# Designing a minibinder against YbeY

The target is the bacterial endoribonuclease YbeY.

Target sequence: MAVLIKNSQRLMKLNRSAIARVTGELLASLKLDDRDLSILLVDDRKIAVMNRDFFGKDRPTNVISFSYLDGMPGEAVGDIIISVERADDEAREADIPFYERLFGLIVHGLVHIMGYDHVKGASEARKMRYREKKLMGLVLEHPVFRALVE

Starting minibinder: MDILEMLKKLLKAFGIDPKDAEKDIEDFAKKVEKIKKNGKKSSPEKLRKLMFRLFMELLRRSDDQ

Here is the predicted structure of the unmutated complex.
């Protein structure tokens, strides 16, 4: 298993090995650590191009995710694309550490990768929030994460 | 938009000239045509996933050069 981090933005210097380490442990907790996950880090301009061309939306988004769990055995878990610029803005607006918001988006992407294929109905948002809270609890207590935000 | 045009647009947006990936794009185009001719029920979502996987691979290779 590998968490493959591709940096395609120059606005912020990021500790990619720490991001990969914490994210890999999230995958292990989900029993998905036998497959790869790709994370693409971009700015608002690049994610808007992707969002517009793939989904016909002309507004910035903070995260796009693709699930490959319904594919062939041995395929990647998914791809998560995150605007670091949007994540930074949101962290400042919420007065929280940048890495706390960044991992919040990674967790959100993971829950969509896992949940979008299985659940339909009125309670989907509640189940997603519960799953996100559980994973984020693992992030917040992780010593590598704590070192990033201190 | 045509799936090949999407791929080329994404490559350009990330600083990759499609001419530098011409063979990979041609191979992908042949794969798309085989899927269509075989009459398999491929959702547009699955075609987009295949295209995006190629895009990610090409983006990774461009860093190595």
């Amino acid at each position: 298993m590998a968490v493959l981090i591709k940096n395609s933005q120059r606005l912020m210097k990021l500790n990619r090995s720490a991001i990969a380490r914490v994210t890999g442990e999230l995958l292990a907790s989900l029993k998905l650590d036998d497959r790869d996950l790709s994370i693409l880090l971009v700015d608002d301009r690049k994610i808007a191009v992707m969002n517009r061309d793939f989904f016909g939306k002309d507004r910035p988004t903070n995260v796009i995710s693709f699930s490959y769990l319904d594919g062939m055995p041995g395929e990647a878990v998914g791809d998560i694309i995150i605007s670091v610029e949007r994540a930074d803005d949101e962290a400042r607006e919420a007065d929280i550490p940048f890495y706390e918001r960044l991992f919040g988006l990674i967790v959100h992407g993971l829950v969509h990768i896992m949940g979008y294929d299985h659940v339909k109905g009125a309670s989907e948002a509640r189940k997603m929030r519960y799953r996100e809270k559980k994973l984020m609890g693992l992030v917040l207590e992780h010593p590598v994460f704590r070192a990033l935000v201190e | 938009m045509d799936i090949l045009e999407m791929l080329k647009k994404l490559l350009k947006a990330f600083g990759i000239d499609p001419k530098d990936a011409e063979k990979d794009i041609e191979d992908f185009a042949k794969k798309v045509e085989k899927i269509k001719k075989n009459g398999k029920k491929s959702s547009p979502e699955k075609l987009r996933k295949l295209m995006f996987r190629l895009f990610m691979e090409l983006l990774r290779r461009s860093d190595d050069q």

All structures here are computer models, and every effect on binding is a prediction made by evaluating them, not a measurement.

## Around the target's Leu40, Asp53 and Tyr68

The first mutant changes binder Phe14 to Glu and Leu59 to Tyr, and its predicted affinity is lower than that of the starting design, our incumbent. Phe14, on the binder's first helix, lies against the target's Ser8, Leu40, Val42, Lys46 and Met50. Glu hydrogen-bonds to Ser8 and forms a salt bridge with Lys46, but abandons the three hydrophobic residues. On the third helix, Tyr59 keeps leucine's contacts with target Lys6 and Leu40, adding Ser8 and a hydrogen bond to the Asn7 backbone. The new polar bonds probably cannot repay the lost hydrophobic packing.

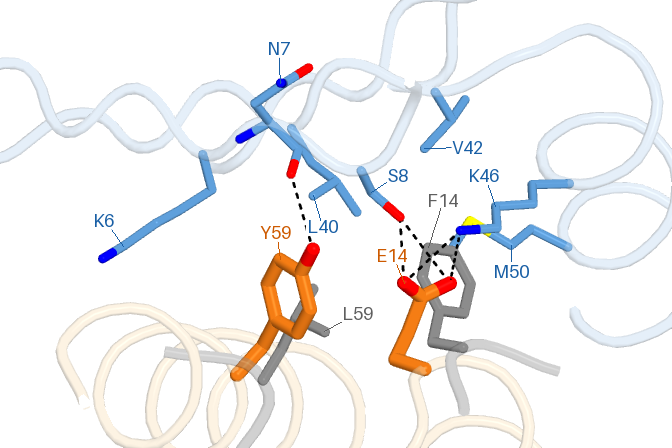
Phe14 to Glu and Leu59 to Tyr near target Ser8, Leu40 and Lys46, with old side chains gray, new ones orange and target residues blue. Here and below, any dashes link polar atoms that lie close in one sampled model; the discussion ignores those that don't recur across predictions.

Changing binder Lys49 to Ser and Arg53 to Met leaves predicted affinity about the same. Both third-helix positions still touch the target's Tyr68, while salt bridges to its Asp70 and Glu75 and a hydrogen bond to its Ser67 backbone disappear. Those bonds may be worth little here, as is common where water competes for them. The incumbent stays.

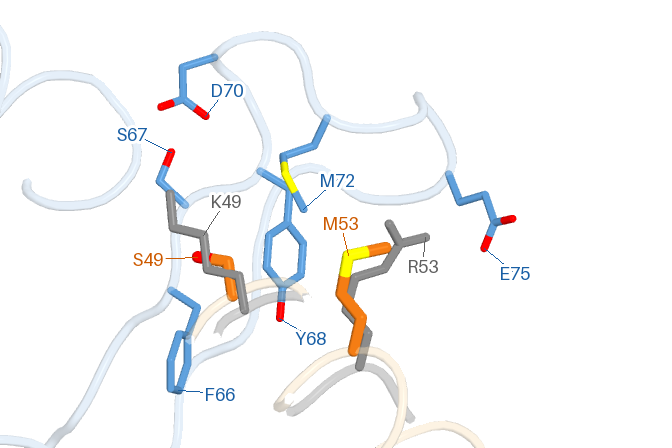
Lys49 to Ser and Arg53 to Met beside target Ser67, Tyr68, Asp70 and Glu75.

With binder Lys9 to Leu and Phe55 to Tyr, the design ranks lower. Lys9 originally pairs with the target's Asp53, despite the like-charged Arg52 nearby, and Phe55 only grazes target Leu40. Leucine cannot form that salt bridge, but the model finds no reliable placement for this mutant, so the cause remains open.

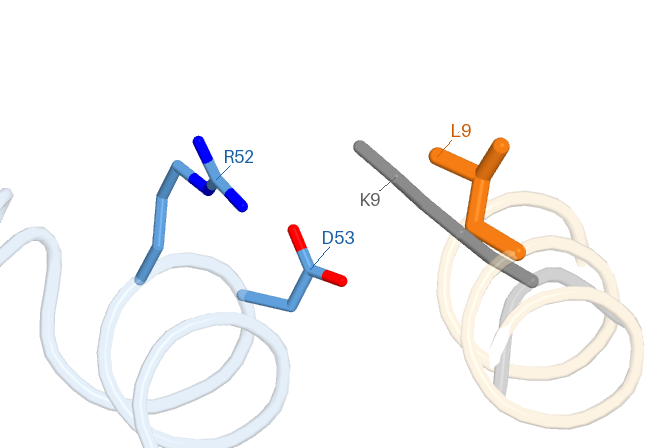
Lys9 to Leu near target Arg52 and Asp53.

Binder Phe14 to Gln together with Leu59 to Gln is expected to reduce affinity. Both original side chains rest on the target's Leu40, and polar amides are plausibly poor cover for that greasy surface. The modelled complex is too uncertain to show the new contacts.

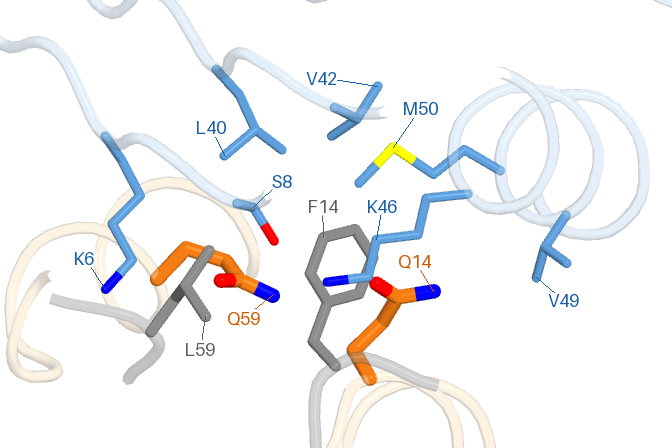
Phe14 to Gln and Leu59 to Gln around target Lys6, Leu40, Val42 and Met50.

Next come binder Phe14 to Leu and Lys49 to Ala, which give a poorer predicted binder, again without a trustworthy binding geometry. Leucine is hydrophobic but smaller than the ring it replaces, and alanine cannot make lysine's polar bonds. Since the earlier Ser49 mutant holds level without those bonds, suspicion leans toward position 14.

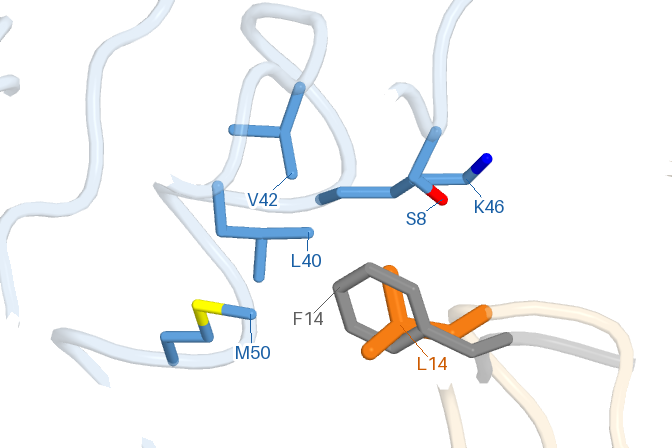
Phe14 to Leu among target Ser8, Leu40, Val42, Lys46 and Met50.

Mutating binder Lys49 to Tyr and Arg53 to Asp is predicted to destabilize the complex. Tyr49 retains only the contact with target Tyr68, Asp53 has no stable partner, and binder Asp63 loses its salt bridge to target Lys6. Unlike the Ser and Met pair, this one vacates a contact with Tyr68 and brings negative charge toward an acidic loop, either of which could matter.

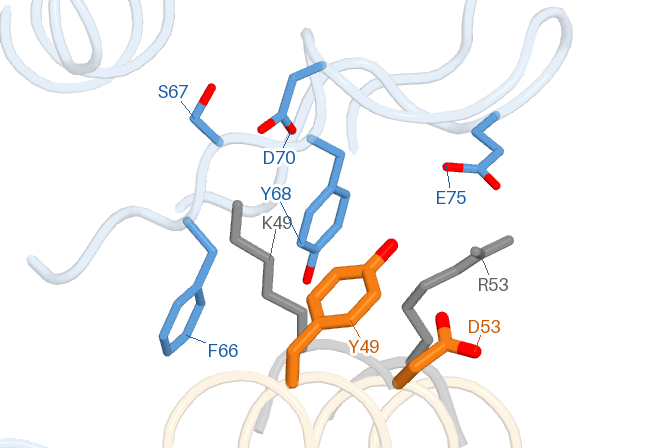
Lys49 to Tyr and Arg53 to Asp by target Tyr68, Asp70 and Glu75.

Predicted affinity also falls with binder Met6 to Lys and Met56 to Glu. The new lysine leans on the target's Asp53, which methionine only brushes. Glu56 trades packing on target Leu40 for a hydrogen bond to Ser38, and binder Lys49 loses its salt bridge. The glutamate also sits close to the target's Asp79, so charge repulsion is a likely cost.

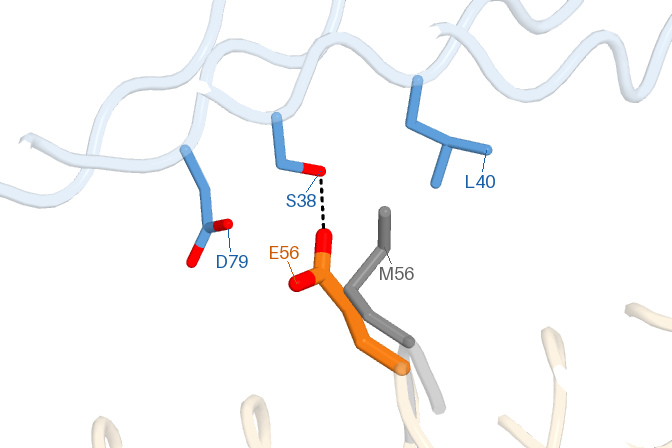
Met56 to Glu near target Ser38, Leu40 and Asp79.

## The target's helix and the loop beyond Phe66

Binder Ala13 to Leu with Arg60 to Gln is expected to enhance affinity, and this mutant becomes the incumbent. Alanine hardly reaches the target's helix, whereas leucine settles against its Lys46 and Val49. Position 60 has no lasting contact before or after. Extra hydrophobic packing next to binder Phe14 is the natural explanation, although the mutations are not tested apart.

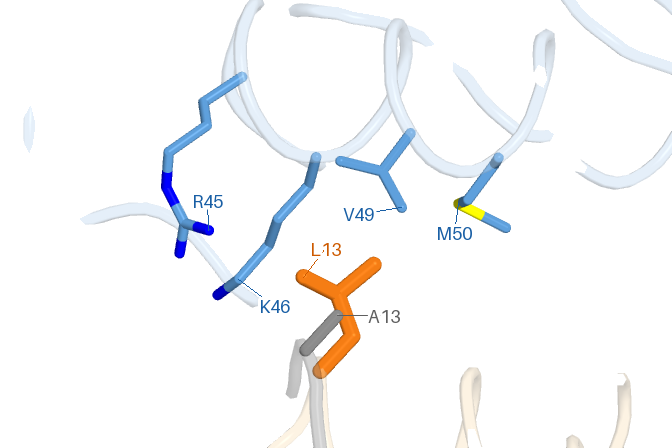
Ala13 to Leu facing target Lys46, Val49 and Met50.

On this new background, binder Arg53 to Tyr and Phe55 to Leu rank lower. Arg53 now touches the target's Tyr68 and Ala76, and tyrosine keeps only the first. Leu55 barely reaches target Leu40, where the phenylalanine packs. Binder Arg48 gains a contact, but Leu10 and Leu50 lose theirs with the target's Met50 and Met72, suggesting a looser fit overall.

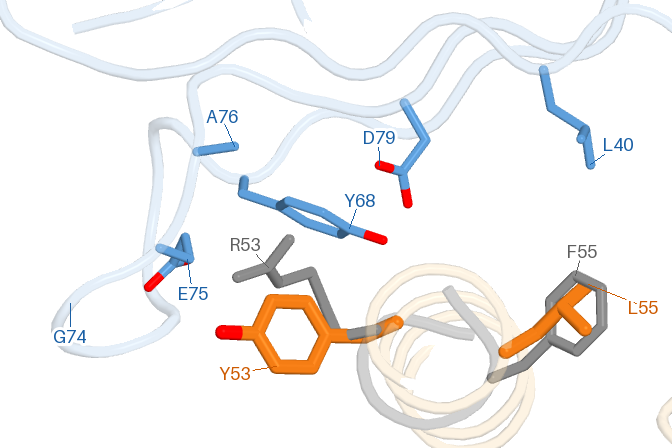
Arg53 to Tyr and Phe55 to Leu near target Leu40, Tyr68 and Ala76.

A triple mutant of binder Glu45 to Ala, Arg48 to Leu and Lys49 to Arg ranks about level with the incumbent and is not kept. Position 45 stays clear of the target, and Arg49 reproduces lysine's contacts. Leu48 packs against the target's Phe54 and Phe66, more than arginine manages, so the contacts do not explain the lack of gain.

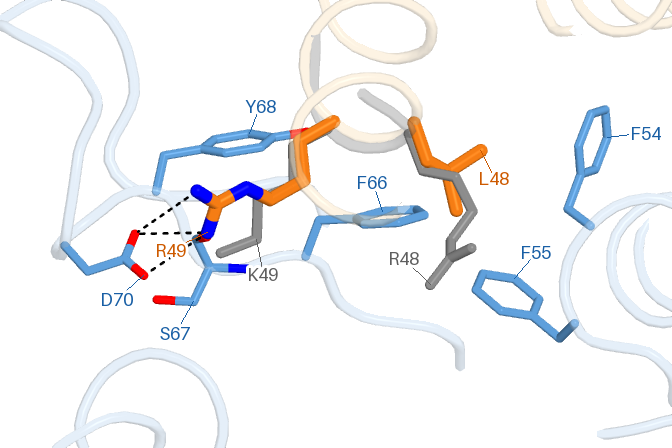
Arg48 to Leu and Lys49 to Arg beside target Phe54, Phe66, Tyr68 and Asp70.

Binder Pro44 to Arg, Phe52 to Met and Arg53 to Gln together are predicted to stabilize the complex, and all three carry forward. Position 44 makes no steady contact either way. Phe52 touches the target's Met50, Phe54, Phe66, Asp79 and Ile81, while methionine keeps just Phe66. Gln53 stays on target Tyr68 and hydrogen-bonds to the Pro73 backbone. Binder Lys49, Leu50 and Met56 also gain contacts with target Met72, Pro73 and Asp79, respectively. Perhaps the flexible methionine lets the third helix sit closer to this loop, but no single mutation can claim the credit.

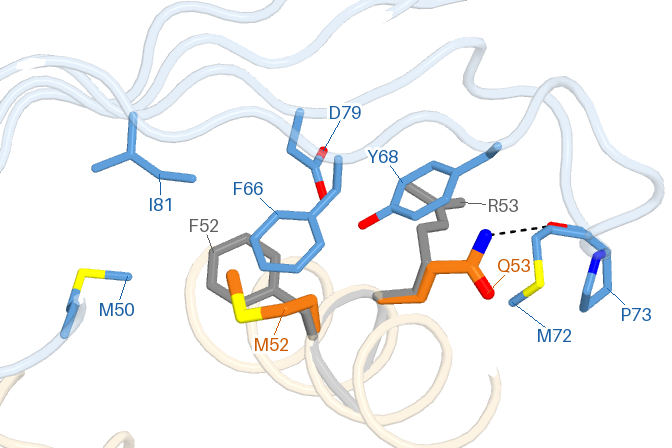
Phe52 to Met and Arg53 to Gln among target Phe66, Tyr68, Pro73 and Ile81.

## The target's Met50, Phe54 and Met72

Pairing binder Phe14 to Leu with Lys49 to Arg lowers predicted affinity. Leu14 holds the target's Leu40 and Met50 but falls short of Ser8, Val42 and Lys46. Arg49 keeps target Tyr68 and Asp70 while losing Ser67 and Met72, and binder Leu50 and Gln53 let go of Pro73. Small gains along the first helix do not appear to compensate, and leucine again looks undersized at position 14.

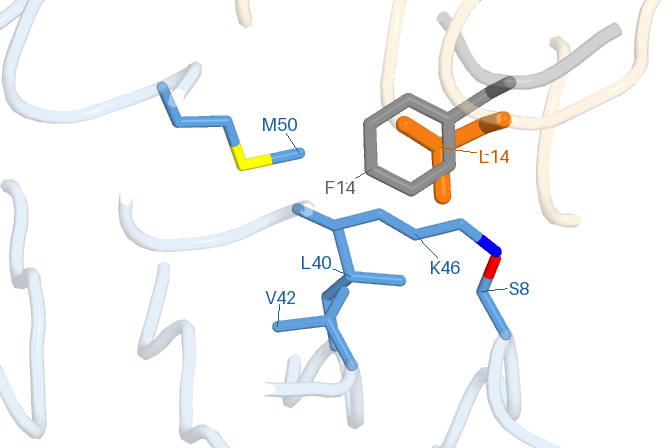
Phe14 to Leu against target Leu40, Val42, Lys46 and Met50.

Binder Leu10 to Met, also with Lys49 to Arg, makes little difference to predicted affinity, so the incumbent remains. Methionine covers the target's Met50 and Phe54 as leucine does. Arg49 keeps lysine's contacts except the salt bridge to target Asp70. Arginine thus seems tolerable, which points further toward Leu14 as the previous mutant's weakness.

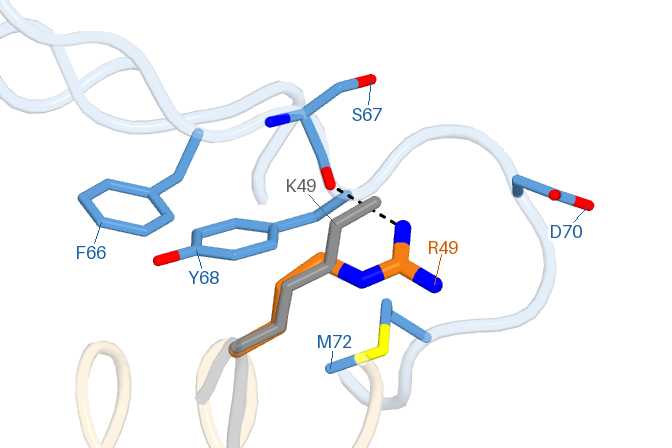
Lys49 to Arg alongside target Ser67, Tyr68, Asp70 and Met72.

The mutant with binder Leu10 to Asn and Gln53 to Asn is a much poorer predicted binder. Asn10 hydrogen-bonds to the target's Asp53 and still touches Phe54, but leaves Met50. Asn53, a carbon shorter than glutamine, misses the target's Pro73 backbone. Nearby contacts reshuffle, and binder Lys49 loses its backbone hydrogen bond too. A polar residue on a hydrophobic patch and a shortened reach to the loop may both contribute.

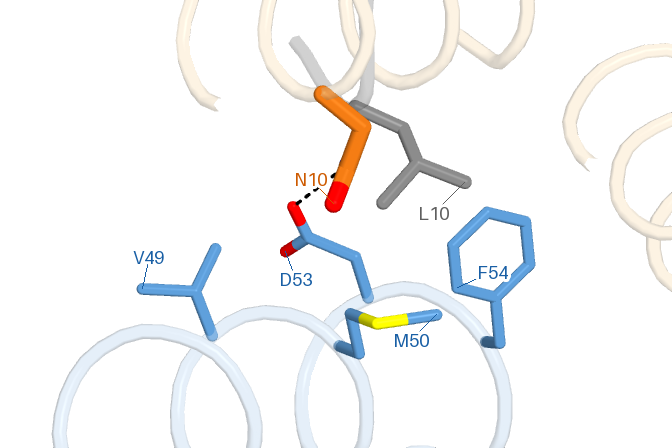
Leu10 to Asn near target Met50, Asp53 and Phe54.

Combining binder Met6 to Val, Leu50 to Ala and Met56 to Phe is expected to reduce affinity. Val6 preserves the contact with target Phe54, and Phe56 adds the target's Ser38 and Ile81 to Leu40 and Asp79. Ala50, however, loses target Met72 and Pro73, and binder Lys49 and Gln53 give up their holds on the same two residues. The weakened grip on that loop may outweigh the larger ring's extra packing.

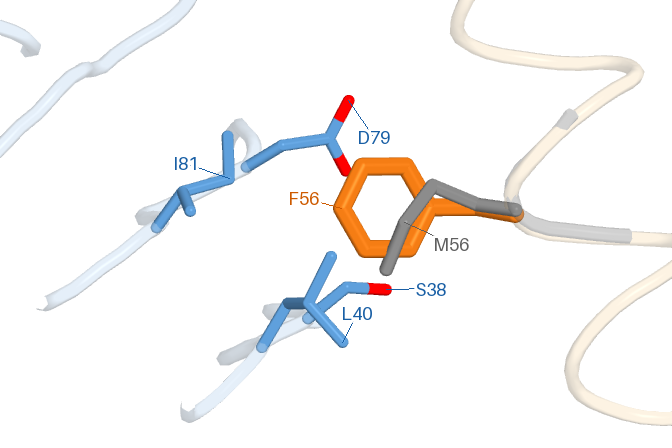
Met56 to Phe over target Ser38, Leu40, Asp79 and Ile81.

Binder Lys9 to Leu and Phe55 to Leu produce a design that ranks lower. Position 9 merely skims the target before and after, and Leu55 again makes only glancing contact with target Leu40. Despite gains by binder Arg48 and Met52, Leu10 slips off target Met50, and Lys49 and Leu50 off Met72. The resemblance to the earlier Leu55 mutant hints that the ring supports neighboring packing.

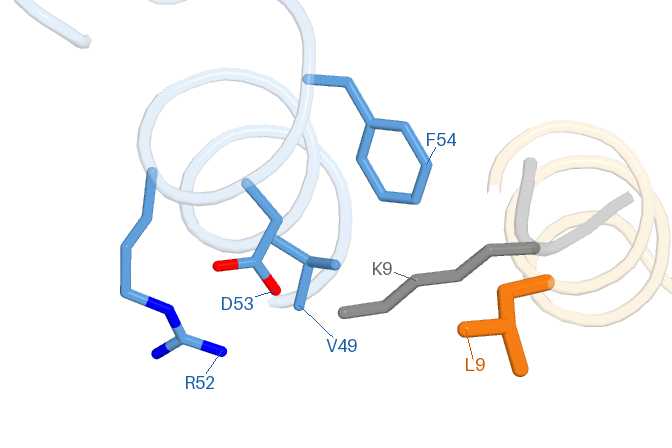
Lys9 to Leu near target Asp53 and Phe54.

Predicted affinity drops sharply with binder Met6 to Tyr and Lys49 to Tyr. Tyr6 keeps target Phe54, adding Asp53 and a hydrogen bond to the Met50 backbone. Tyr49 touches only target Tyr68, losing Ser67, Asp70 and Met72, while binder Leu50 and Gln53 lose their contacts with Pro73. Both Tyr49 mutants fare worse, so a bulky ring may fit this loop poorly, though Tyr6 could share the blame.

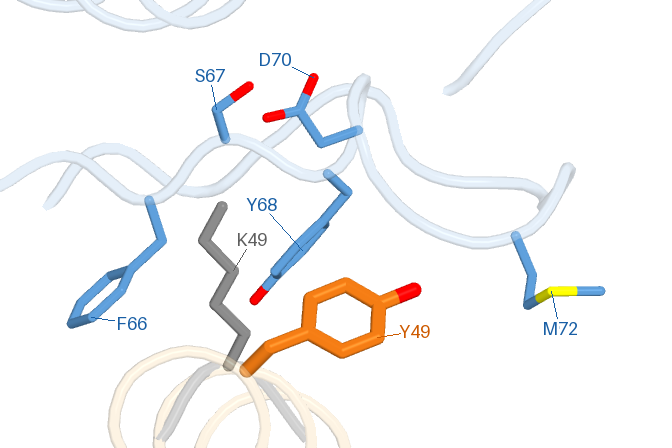
Lys49 to Tyr beside target Ser67, Tyr68, Asp70 and Met72.

## The two ends of the binder's third helix

Changing binder Lys46 to Phe and Asp63 to Leu gives higher predicted affinity and a new incumbent. Phe46 packs on the target's Met72, which lysine scarcely touches. Leu63 lies against target Lys6, presumably along its hydrocarbon stem, where aspartate by now makes only faint contact. Binder Lys9 gains target Phe54, while binder Phe55 loses Leu40. Both mutations turn a marginal charged contact into nonpolar packing, and either or both may be responsible.

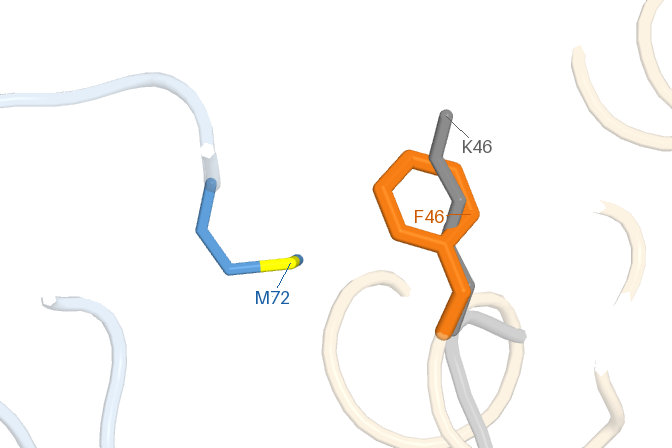
Lys46 to Phe next to target Met72.

## What YbeY asks of a binder

That last mutant is the best design overall. It ranks far above the start and has a confidently modelled interface, carrying Leu13, Arg44, Phe46, Met52, Gln53, Gln60 and Leu63.

Final sequence: MDILEMLKKLLKLFGIDPKDAEKDIEDFAKKVEKIKKNGKKSSREFLRKLMMQLFMELLQRSLDQ

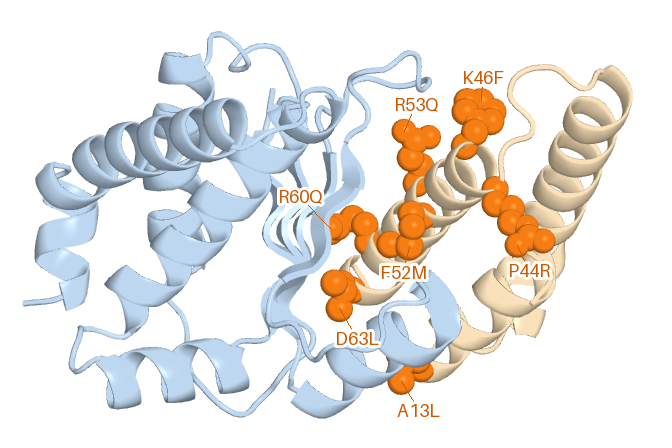
The final complex, with the target pale blue, the binder pale orange and side chains that differ from the start as orange spheres.

The predictions favor hydrophobic coverage of the target's Leu40, Val42, Val49, Met50 and Phe54. On the binder's first helix, that means Phe at 14, Leu or Met at 10, and Leu at 13. Every mutant that replaces Phe14 ranks lower, though each carries a second mutation.

On the third helix, they favor a close fit to the target's loop from Phe66 to Pro73. Binder Phe46 and Leu50 cover Met72, Met52 meets Phe66, and Lys49 and Gln53 pack on Tyr68 while hydrogen-bonding to the backbone. Further along, binder Met56 and Leu59 cover target Leu40, and Gln60 and Leu63 meet Lys6. Phe is also preferred at binder position 55, even though its direct contact fades.

The predictions argue against polar residues at binder positions 10 and 14, acids at 53 and 56, Tyr at 49 and a shortened side chain at 50, with the caveat that all are tested in combination. Salt bridges seem dispensable, as the final modelled interface has none and relies on nonpolar packing and a few hydrogen bonds.